The starting design is a nanobody (VHH) of 119 residues, lying against a largely helical surface of an HTH arsR-type domain-containing protein from a Thermoprotei archaeon. Every structure and binding effect described here is a computed prediction, and nothing has been measured.

Target sequence: MPEKILSVTEALRNPRRRLIVSYLIERLEVPFSKLARELNMSAGTLYNHLAILLRVGLINMYRKRGRVFVRINEELLINKRVNKCVSSV

Starting design: QVQLVESGGGLVQAGGSLRLSCAASGITSSIIQIGWYRQAPGKERELVAGINDIFDFTYYADSVKGRFTISRDNAKNTVYLQMNSLKPEDTAVYYCAAKLLLRTPKTYWGQGTQVTVSS

Predicted complex (target, then binder):
Amino acid sequence: MPEKILSVTEALRNPRRRLIVSYLIERLEVPFSKLARELNMSAGTLYNHLAILLRVGLINMYRKRGRVFVRINEELLINKRVNKCVSSV
Amino acid sequence: QVQLVESGGGLVQAGGSLRLSCAASGITSSIIQIGWYRQAPGKERELVAGINDIFDFTYYADSVKGRFTISRDNAKNTVYLQMNSLKPEDTAVYYCAAKLLLRTPKTYWGQGTQVTVSS
């Protein structure tokens, strides 16, 4: 059953989703199969986590040349960093 | 220039502990995340543990969770990896890496420190 997660904060309470996001921040874009292999996750488990990350806007998924790719949402990272700096003033 | 200098590696018996340090200097931009990777002979470099500064969380590879602890001192330019209950499988060169927010995000790597765990 998919969790009803509506926010980035909720999505990142899970350690495996933290690991996925951190890996994607390093690589920016990676094929789904490589991500599963590198993080030692079954395709089903990885897909369930990615669905949550997609819903909250942390990643994008798309097909390229017949392969599924996963990419970090760089715009969100930049916006979150800017807001964090503004908030601390 | 940005420099990352690792220290604390060495030879240790299985079940032992080591503490790695990563001193970062020359930082001129915001850090997105900073942490540790490792590479064993004949294997690809793999993520071990780190700190994400965007969303303020720590992360660990499943293989080290519960045994390794990442921390940062109050000066925030030094990151530590406490490695407990070491196994021969943990033998690798350990690299510190920092992802900085520039026009294009860029990763800086240290030169690495050898960790060897004997049985």

Residues are numbered sequentially along each chain, without an antibody numbering scheme. The binder's CDR2 lays a row of nonpolar side chains on the target: I54 against K80 and R81, F55 among V8, L12, L58, L77 and K80, F57 on L12 and R18, and Y59 on R18, L19 and S22. Beside them, binder D53 and D56 engage target K84. From CDR1, S30 meets target R81, while I32 and Q33 rest on target I25. CDR3 reaches target E26 through T107. The framework also takes part, with Y37 on target E26, L47 on target Y23, and salt bridges from E44 to target K34 and from D62 to target R16.

Each step edits the best design so far, called the parent, and is judged against it.

## Step 1: I54->L

The edit I54->L brings a large predicted loss. In the parent, binder I54 packs against target K80 and R81, whose long side chains offer nonpolar surface beneath their charged tips. Leucine has the same volume but branches farther from the backbone, and the variant has no reliable placement on the target. Shape may matter here in this parent, though the contacts cannot show how.

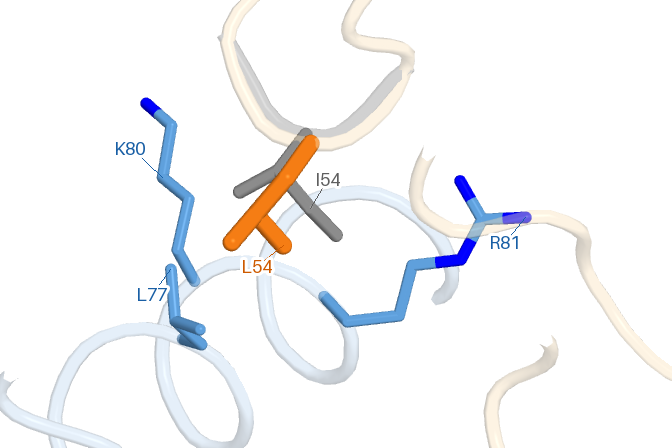
I54->L laid onto the parent's pose near target L77, K80 and R81, with the old side chain gray, the new one orange and target residues blue. Throughout, dashed lines are the polar contacts of just the one model drawn; the text counts only contacts that most of the models share.

## Step 2: Y59->P

With Y59->P, the modelled interaction gets much weaker. Proline still touches target R18, L19 and S22, as the tyrosine does, and binder E44 and L101 even gain packing on target E38 and I78. The contacts therefore do not explain the loss. Plausibly, the small proline ring covers this surface less well, or strains the binder's backbone.

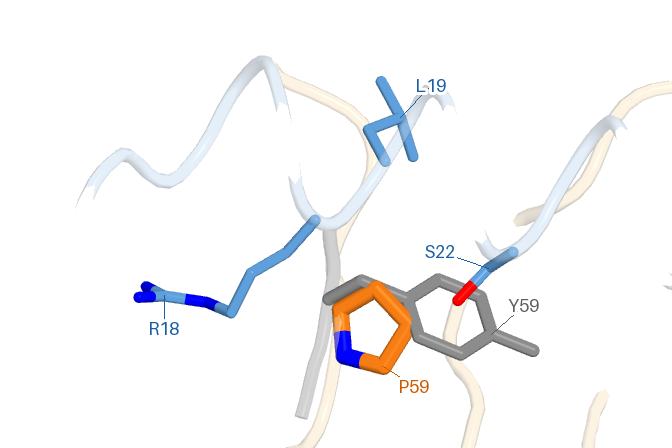
Y59->P beside target R18, L19 and S22.

## Step 3: D53->S

D53->S makes a far poorer predicted binder, with no dependable pose. Binder D53 has a backbone hydrogen bond to target K84, which serine could in principle keep, so that contact alone does not account for the result. The edit does remove a negative charge beside a basic patch of the target, and this parent may rely on that attraction.

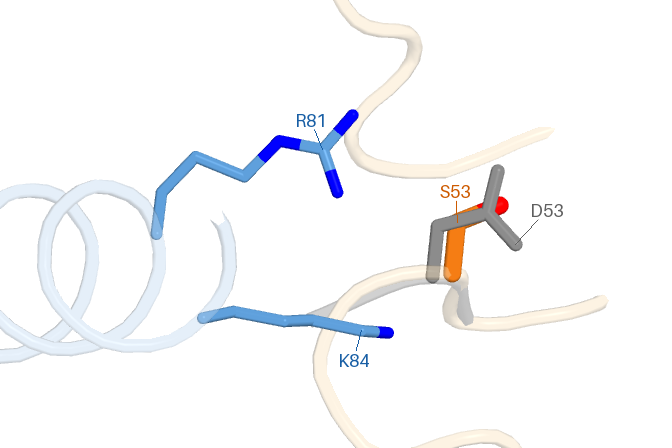
D53->S superimposed on the parent's pose, with target R81 and K84.

## Step 4: S30->H/I54->L

The pair S30->H/I54->L is predicted to bind much worse. Binder S30 hydrogen-bonds to target R81 and packs on it, and I54 leans on the same arginine. The variant's position on the target is uncertain. Since I54->L alone already causes a large predicted loss, little can be learned about the histidine.

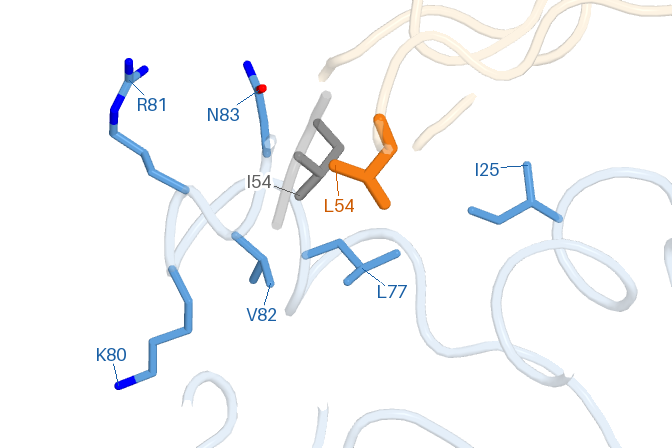
I54->L among target I25, L77, K80, R81, V82 and N83.

## Step 5: S30->T/T58->I

A large predicted loss follows S30->T/T58->I. Threonine at binder position 30 retains a hydroxyl that could bond to target R81, but adds a methyl group. Isoleucine removes the hydroxyl of binder T58, which only grazes target R18. No trustworthy complex emerges, and the effects of the two edits cannot be separated.

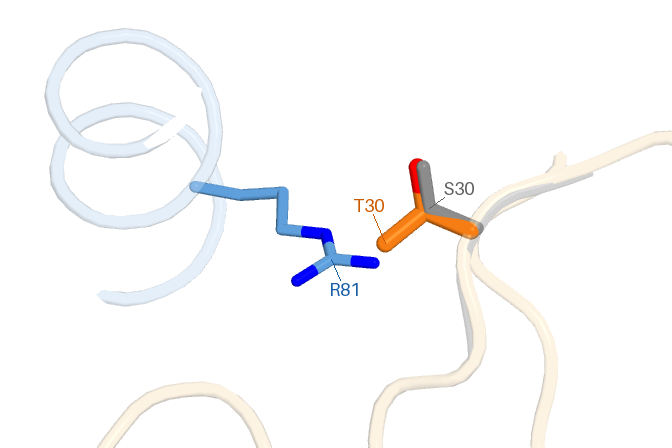
S30->T laid onto the parent's pose next to target R81.

## Step 6: F57->V

F57->V greatly weakens the modelled interaction. The ring of binder F57 spans target L12 and R18, a natural site for an aromatic group, which can cover a leucine and lie along an arginine. The valine variant finds no clear binding position. Valine is also hydrophobic, so the likely shortfall is in reach and flat surface.

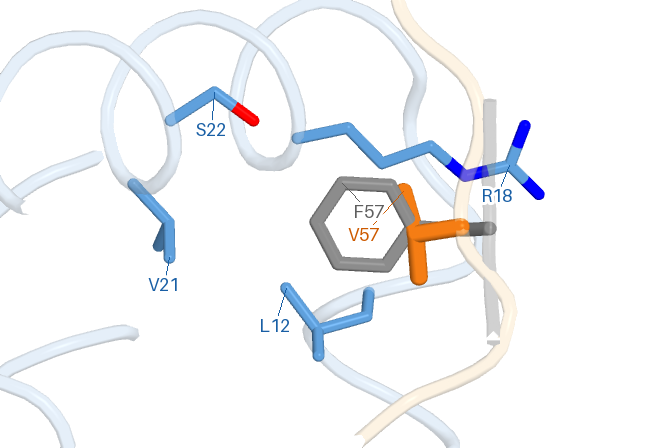
F57->V on the parent's pose, facing target L12, R18, V21 and S22.

## Step 7: D56->N/F57->N

After D56->N/F57->N, the design is a much poorer predicted binder and cannot be placed with confidence. The first edit removes the charge behind binder D56's salt bridge to target K84. The second puts a small polar amide where the ring covers target L12 and R18. The result agrees with a need for bulk at position 57, but does not isolate the value of the salt bridge.

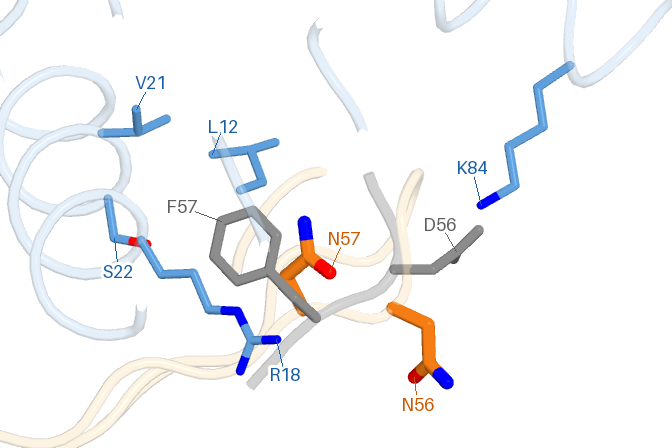
D56->N/F57->N overlaid on the parent's pose, with target L12, R18, V21, S22 and K84.

## Step 8: Q33->P

Predicted binding falls sharply with Q33->P. Binder Q33 hydrogen-bonds to the backbone of target S22 and packs on S22 and I25. Proline has no hydrogen-bond donor and restricts the binder's backbone. Either change could explain why the variant lacks a well-defined pose.

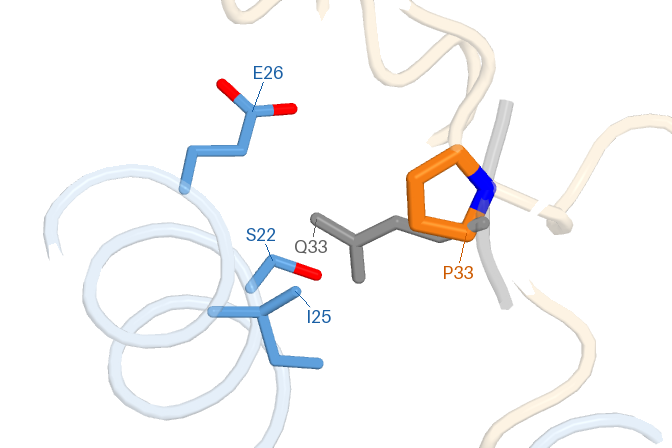
Q33->P near target S22, I25 and E26.

## Step 9: T58->K

T58->K is predicted to bind far worse, and its placement is unreliable. Binder T58 only brushes target R18, so lost contacts are a poor explanation. Both replacements tried here, isoleucine and lysine, are larger than threonine and might disturb the support of the neighbouring F57 and Y59. Lysine also brings positive charge toward an already basic face.

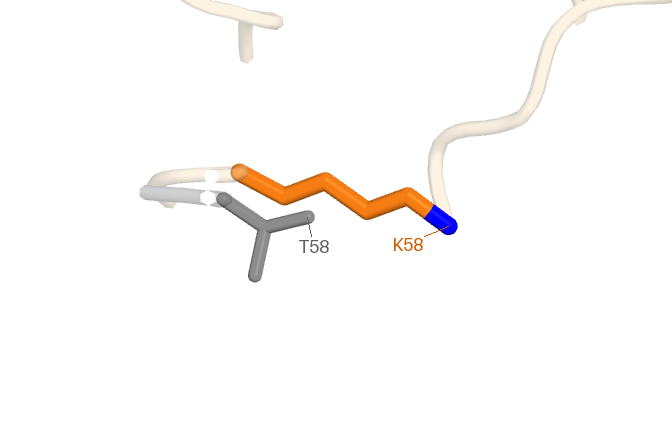
T58->K, with no target residue close enough to be drawn.

## Step 10: S30->D/K99->M

The modelled interaction gets much weaker with S30->D/K99->M. Aspartate replaces the binder serine that bonds to target R81, offering a complementary charge. Methionine removes the charge of binder K99, which lies at the edge of contact with target I25, E26 and L28. No convincing pose remains. Lost attraction to E26 is one possible cause, but this pair alone cannot assign it.

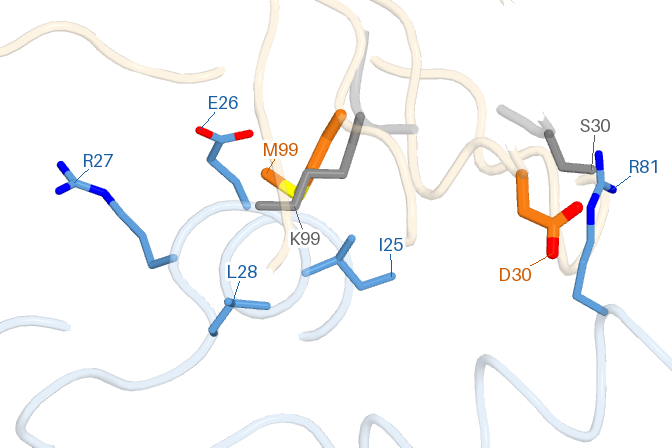
S30->D/K99->M laid onto the parent's pose, with target I25, E26, R27, L28 and R81.

## Step 11: S30->D/L100->V

S30->D/L100->V brings a large predicted gain and becomes the new parent. The contacts do not explain it: binder D30 gives up the serine's hydrogen bond and only skims target R81, while neither leucine nor valine at position 100 touches the target steadily. Aspartate may be drawn to the basic patch from a distance, or valine may help set the shape of CDR3. Neither edit can be credited alone. D30 is evidently acceptable in this company, which casts suspicion on K99->M in step 10.

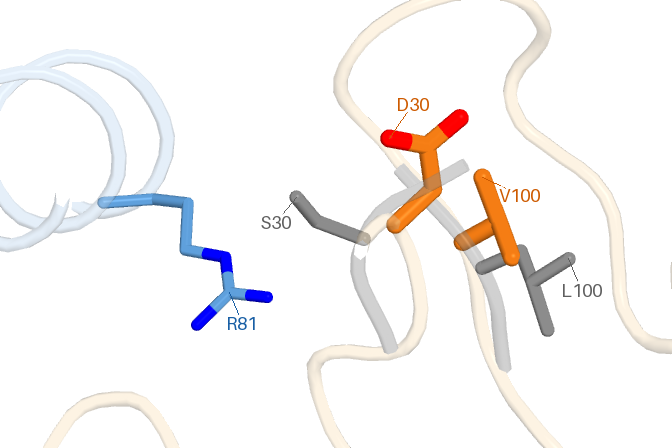
S30->D/L100->V, shown with target R81.

## Step 12: S29->Y/I54->T

Against the new parent, S29->Y/I54->T is a large predicted loss. Binder S29 has a backbone hydrogen bond to target R81, and a bulky tyrosine could shift that part of CDR1. Threonine keeps the branching of binder I54 but offers less nonpolar surface to target K80 and R81. The complex is no longer modelled with confidence, and either edit could be responsible.

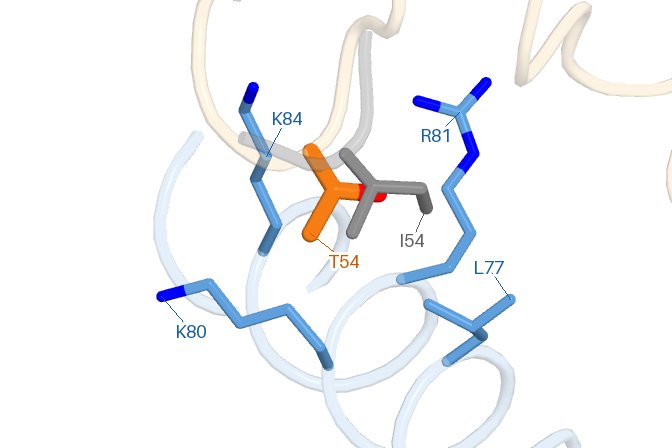
I54->T placed on the parent's pose among target L77, K80, R81 and K84.

## Step 13: P105->R

With P105->R, the modelled interaction gets stronger, and the edit is carried forward. Binder P105 has no lasting contact with the target, whereas arginine packs on target L28 and forms a salt bridge with E74. Nearby, binder L101 gains packing on target I78. Arginine seems to suit this site because its long stem can lie on a leucine while its tip reaches an acid. Removing proline may also let CDR3 settle closer.

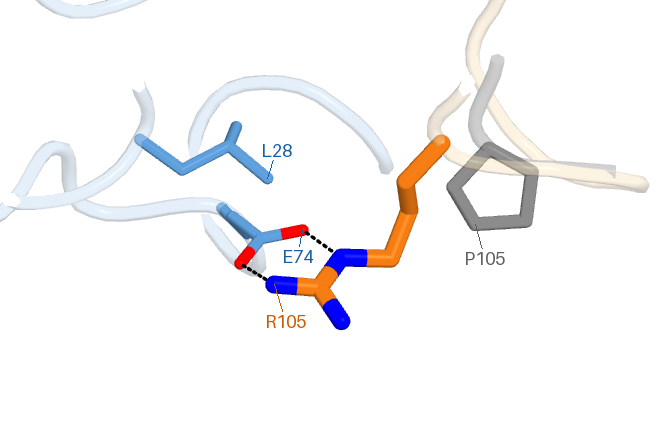
P105->R beside target L28 and E74.

## Step 14: D53->S/I54->L

D53->S/I54->L leaves predicted binding about the same, so the parent stays. Binder S53 keeps the backbone hydrogen bond to target K84. L54 still packs on target K80 and R81, and adds packing on L77 and a backbone hydrogen bond to K84. Elsewhere, binder I31 loses its backbone hydrogen bond to target R81, and Y59 loses contact with target L19.

Each of these edits alone is a large predicted loss in the starting design. They may compensate for each other, or the present parent, with its added acid at position 30 and extra CDR3 contacts, may absorb them better.

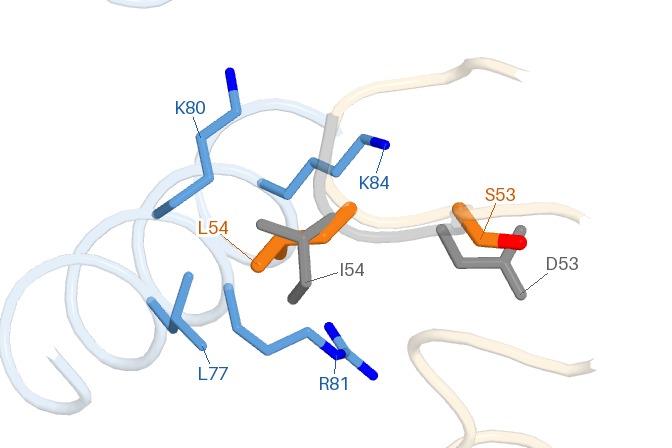
D53->S/I54->L with target L77, K80, R81 and K84.

## Step 15: F55->Y/F57->A

The variant F55->Y/F57->A is a far poorer predicted binder, without a credible pose. In the parent, binder F55 sits in a mostly nonpolar pocket of target V8, L12, L58, L76, L77 and K80, where a tyrosine hydroxyl could be costly to bury. Alanine strips away the ring covering target L12 and R18. Given the result with valine at position 57, that edit might suffice, so the tyrosine's own effect is unknown.

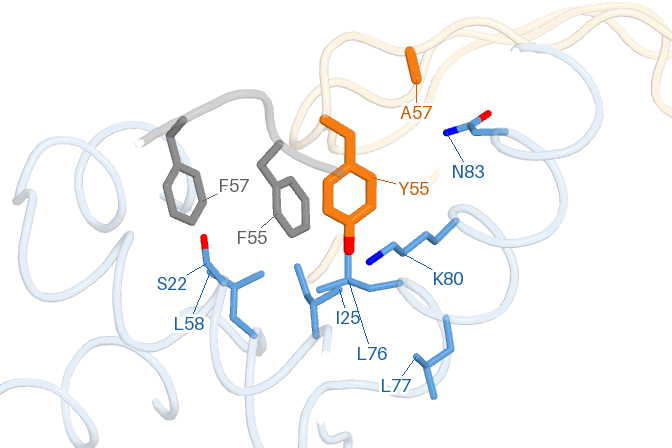
F55->Y/F57->A, with target S22, I25, L58, L76, L77, K80 and N83.

## Step 16: I32->D/I54->Q

I32->D/I54->Q is predicted to bind much worse, and its position on the target is unresolved. In this parent, binder I32 packs on target R81, and I54 on K80 and R81. Polar replacements might seem suited to these basic residues, but the isoleucines probably serve by covering their nonpolar stems. The blame cannot be divided between the edits.

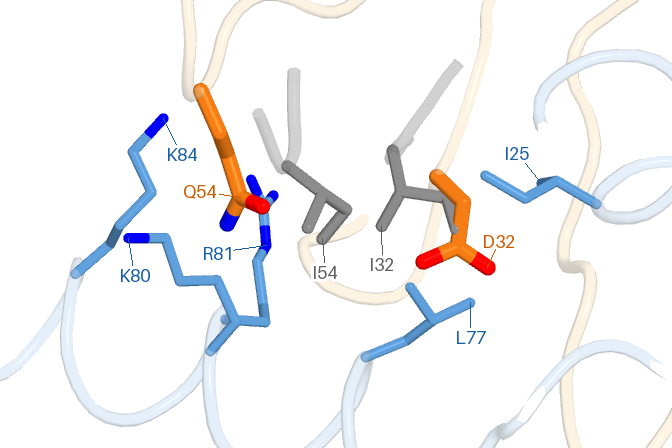
I32->D/I54->Q laid onto the parent's pose, with target I25, L77, K80, R81 and K84.

## The final design

The best design is the one from step 13, carrying S30->D/L100->V/P105->R. It has a confidently modelled interface and is predicted to bind far better than the starting design.

Final sequence: QVQLVESGGGLVQAGGSLRLSCAASGITSDIIQIGWYRQAPGKERELVAGINDIFDFTYYADSVKGRFTISRDNAKNTVYLQMNSLKPEDTAVYYCAAKVLLRTRKTYWGQGTQVTVSS

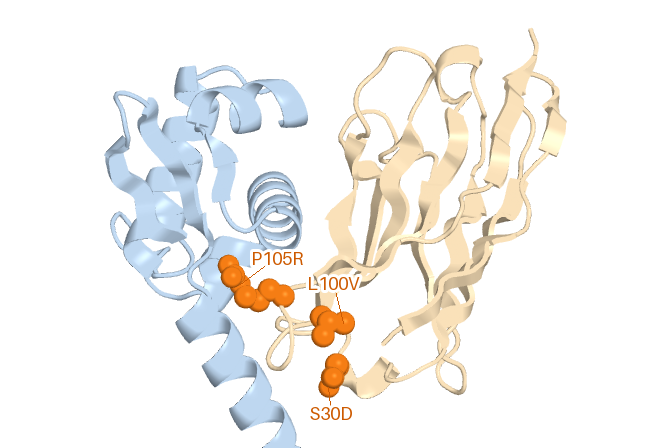
The whole final complex, with the target pale blue, the binder pale orange and the side chains that differ from the start as orange spheres.

## What the target wants

The predictions favor a nonpolar, aromatic CDR2 core: F55 in the target's leucine-rich pocket, F57 across target L12 and R18, and Y59 along target R18, L19 and S22. Single edits support the rings at 57 and 59, while the case for F55 rests mainly on its contacts. Binder Q33 appears to supply the hydrogen bonding that target S22 needs.

Around target K80, R81 and K84, the favored binder combines hydrophobic side chains at 32 and 54 with nearby acids at 30, 53 and 56, although S53 and L54 together are tolerated in the improved design. In CDR3, the predictions favor R105 reaching target L28 and E74, and V100 in combination with D30. The best design also keeps K99 against target E26, and L101 and L102 on target I78.

The predictions argue against shrinking F57, putting proline at 33 or 59, or placing lysine at 58. With less certainty, since they appear only in pairs, polar replacements at 32 and 54 and removal of the charge at 99 are also best avoided.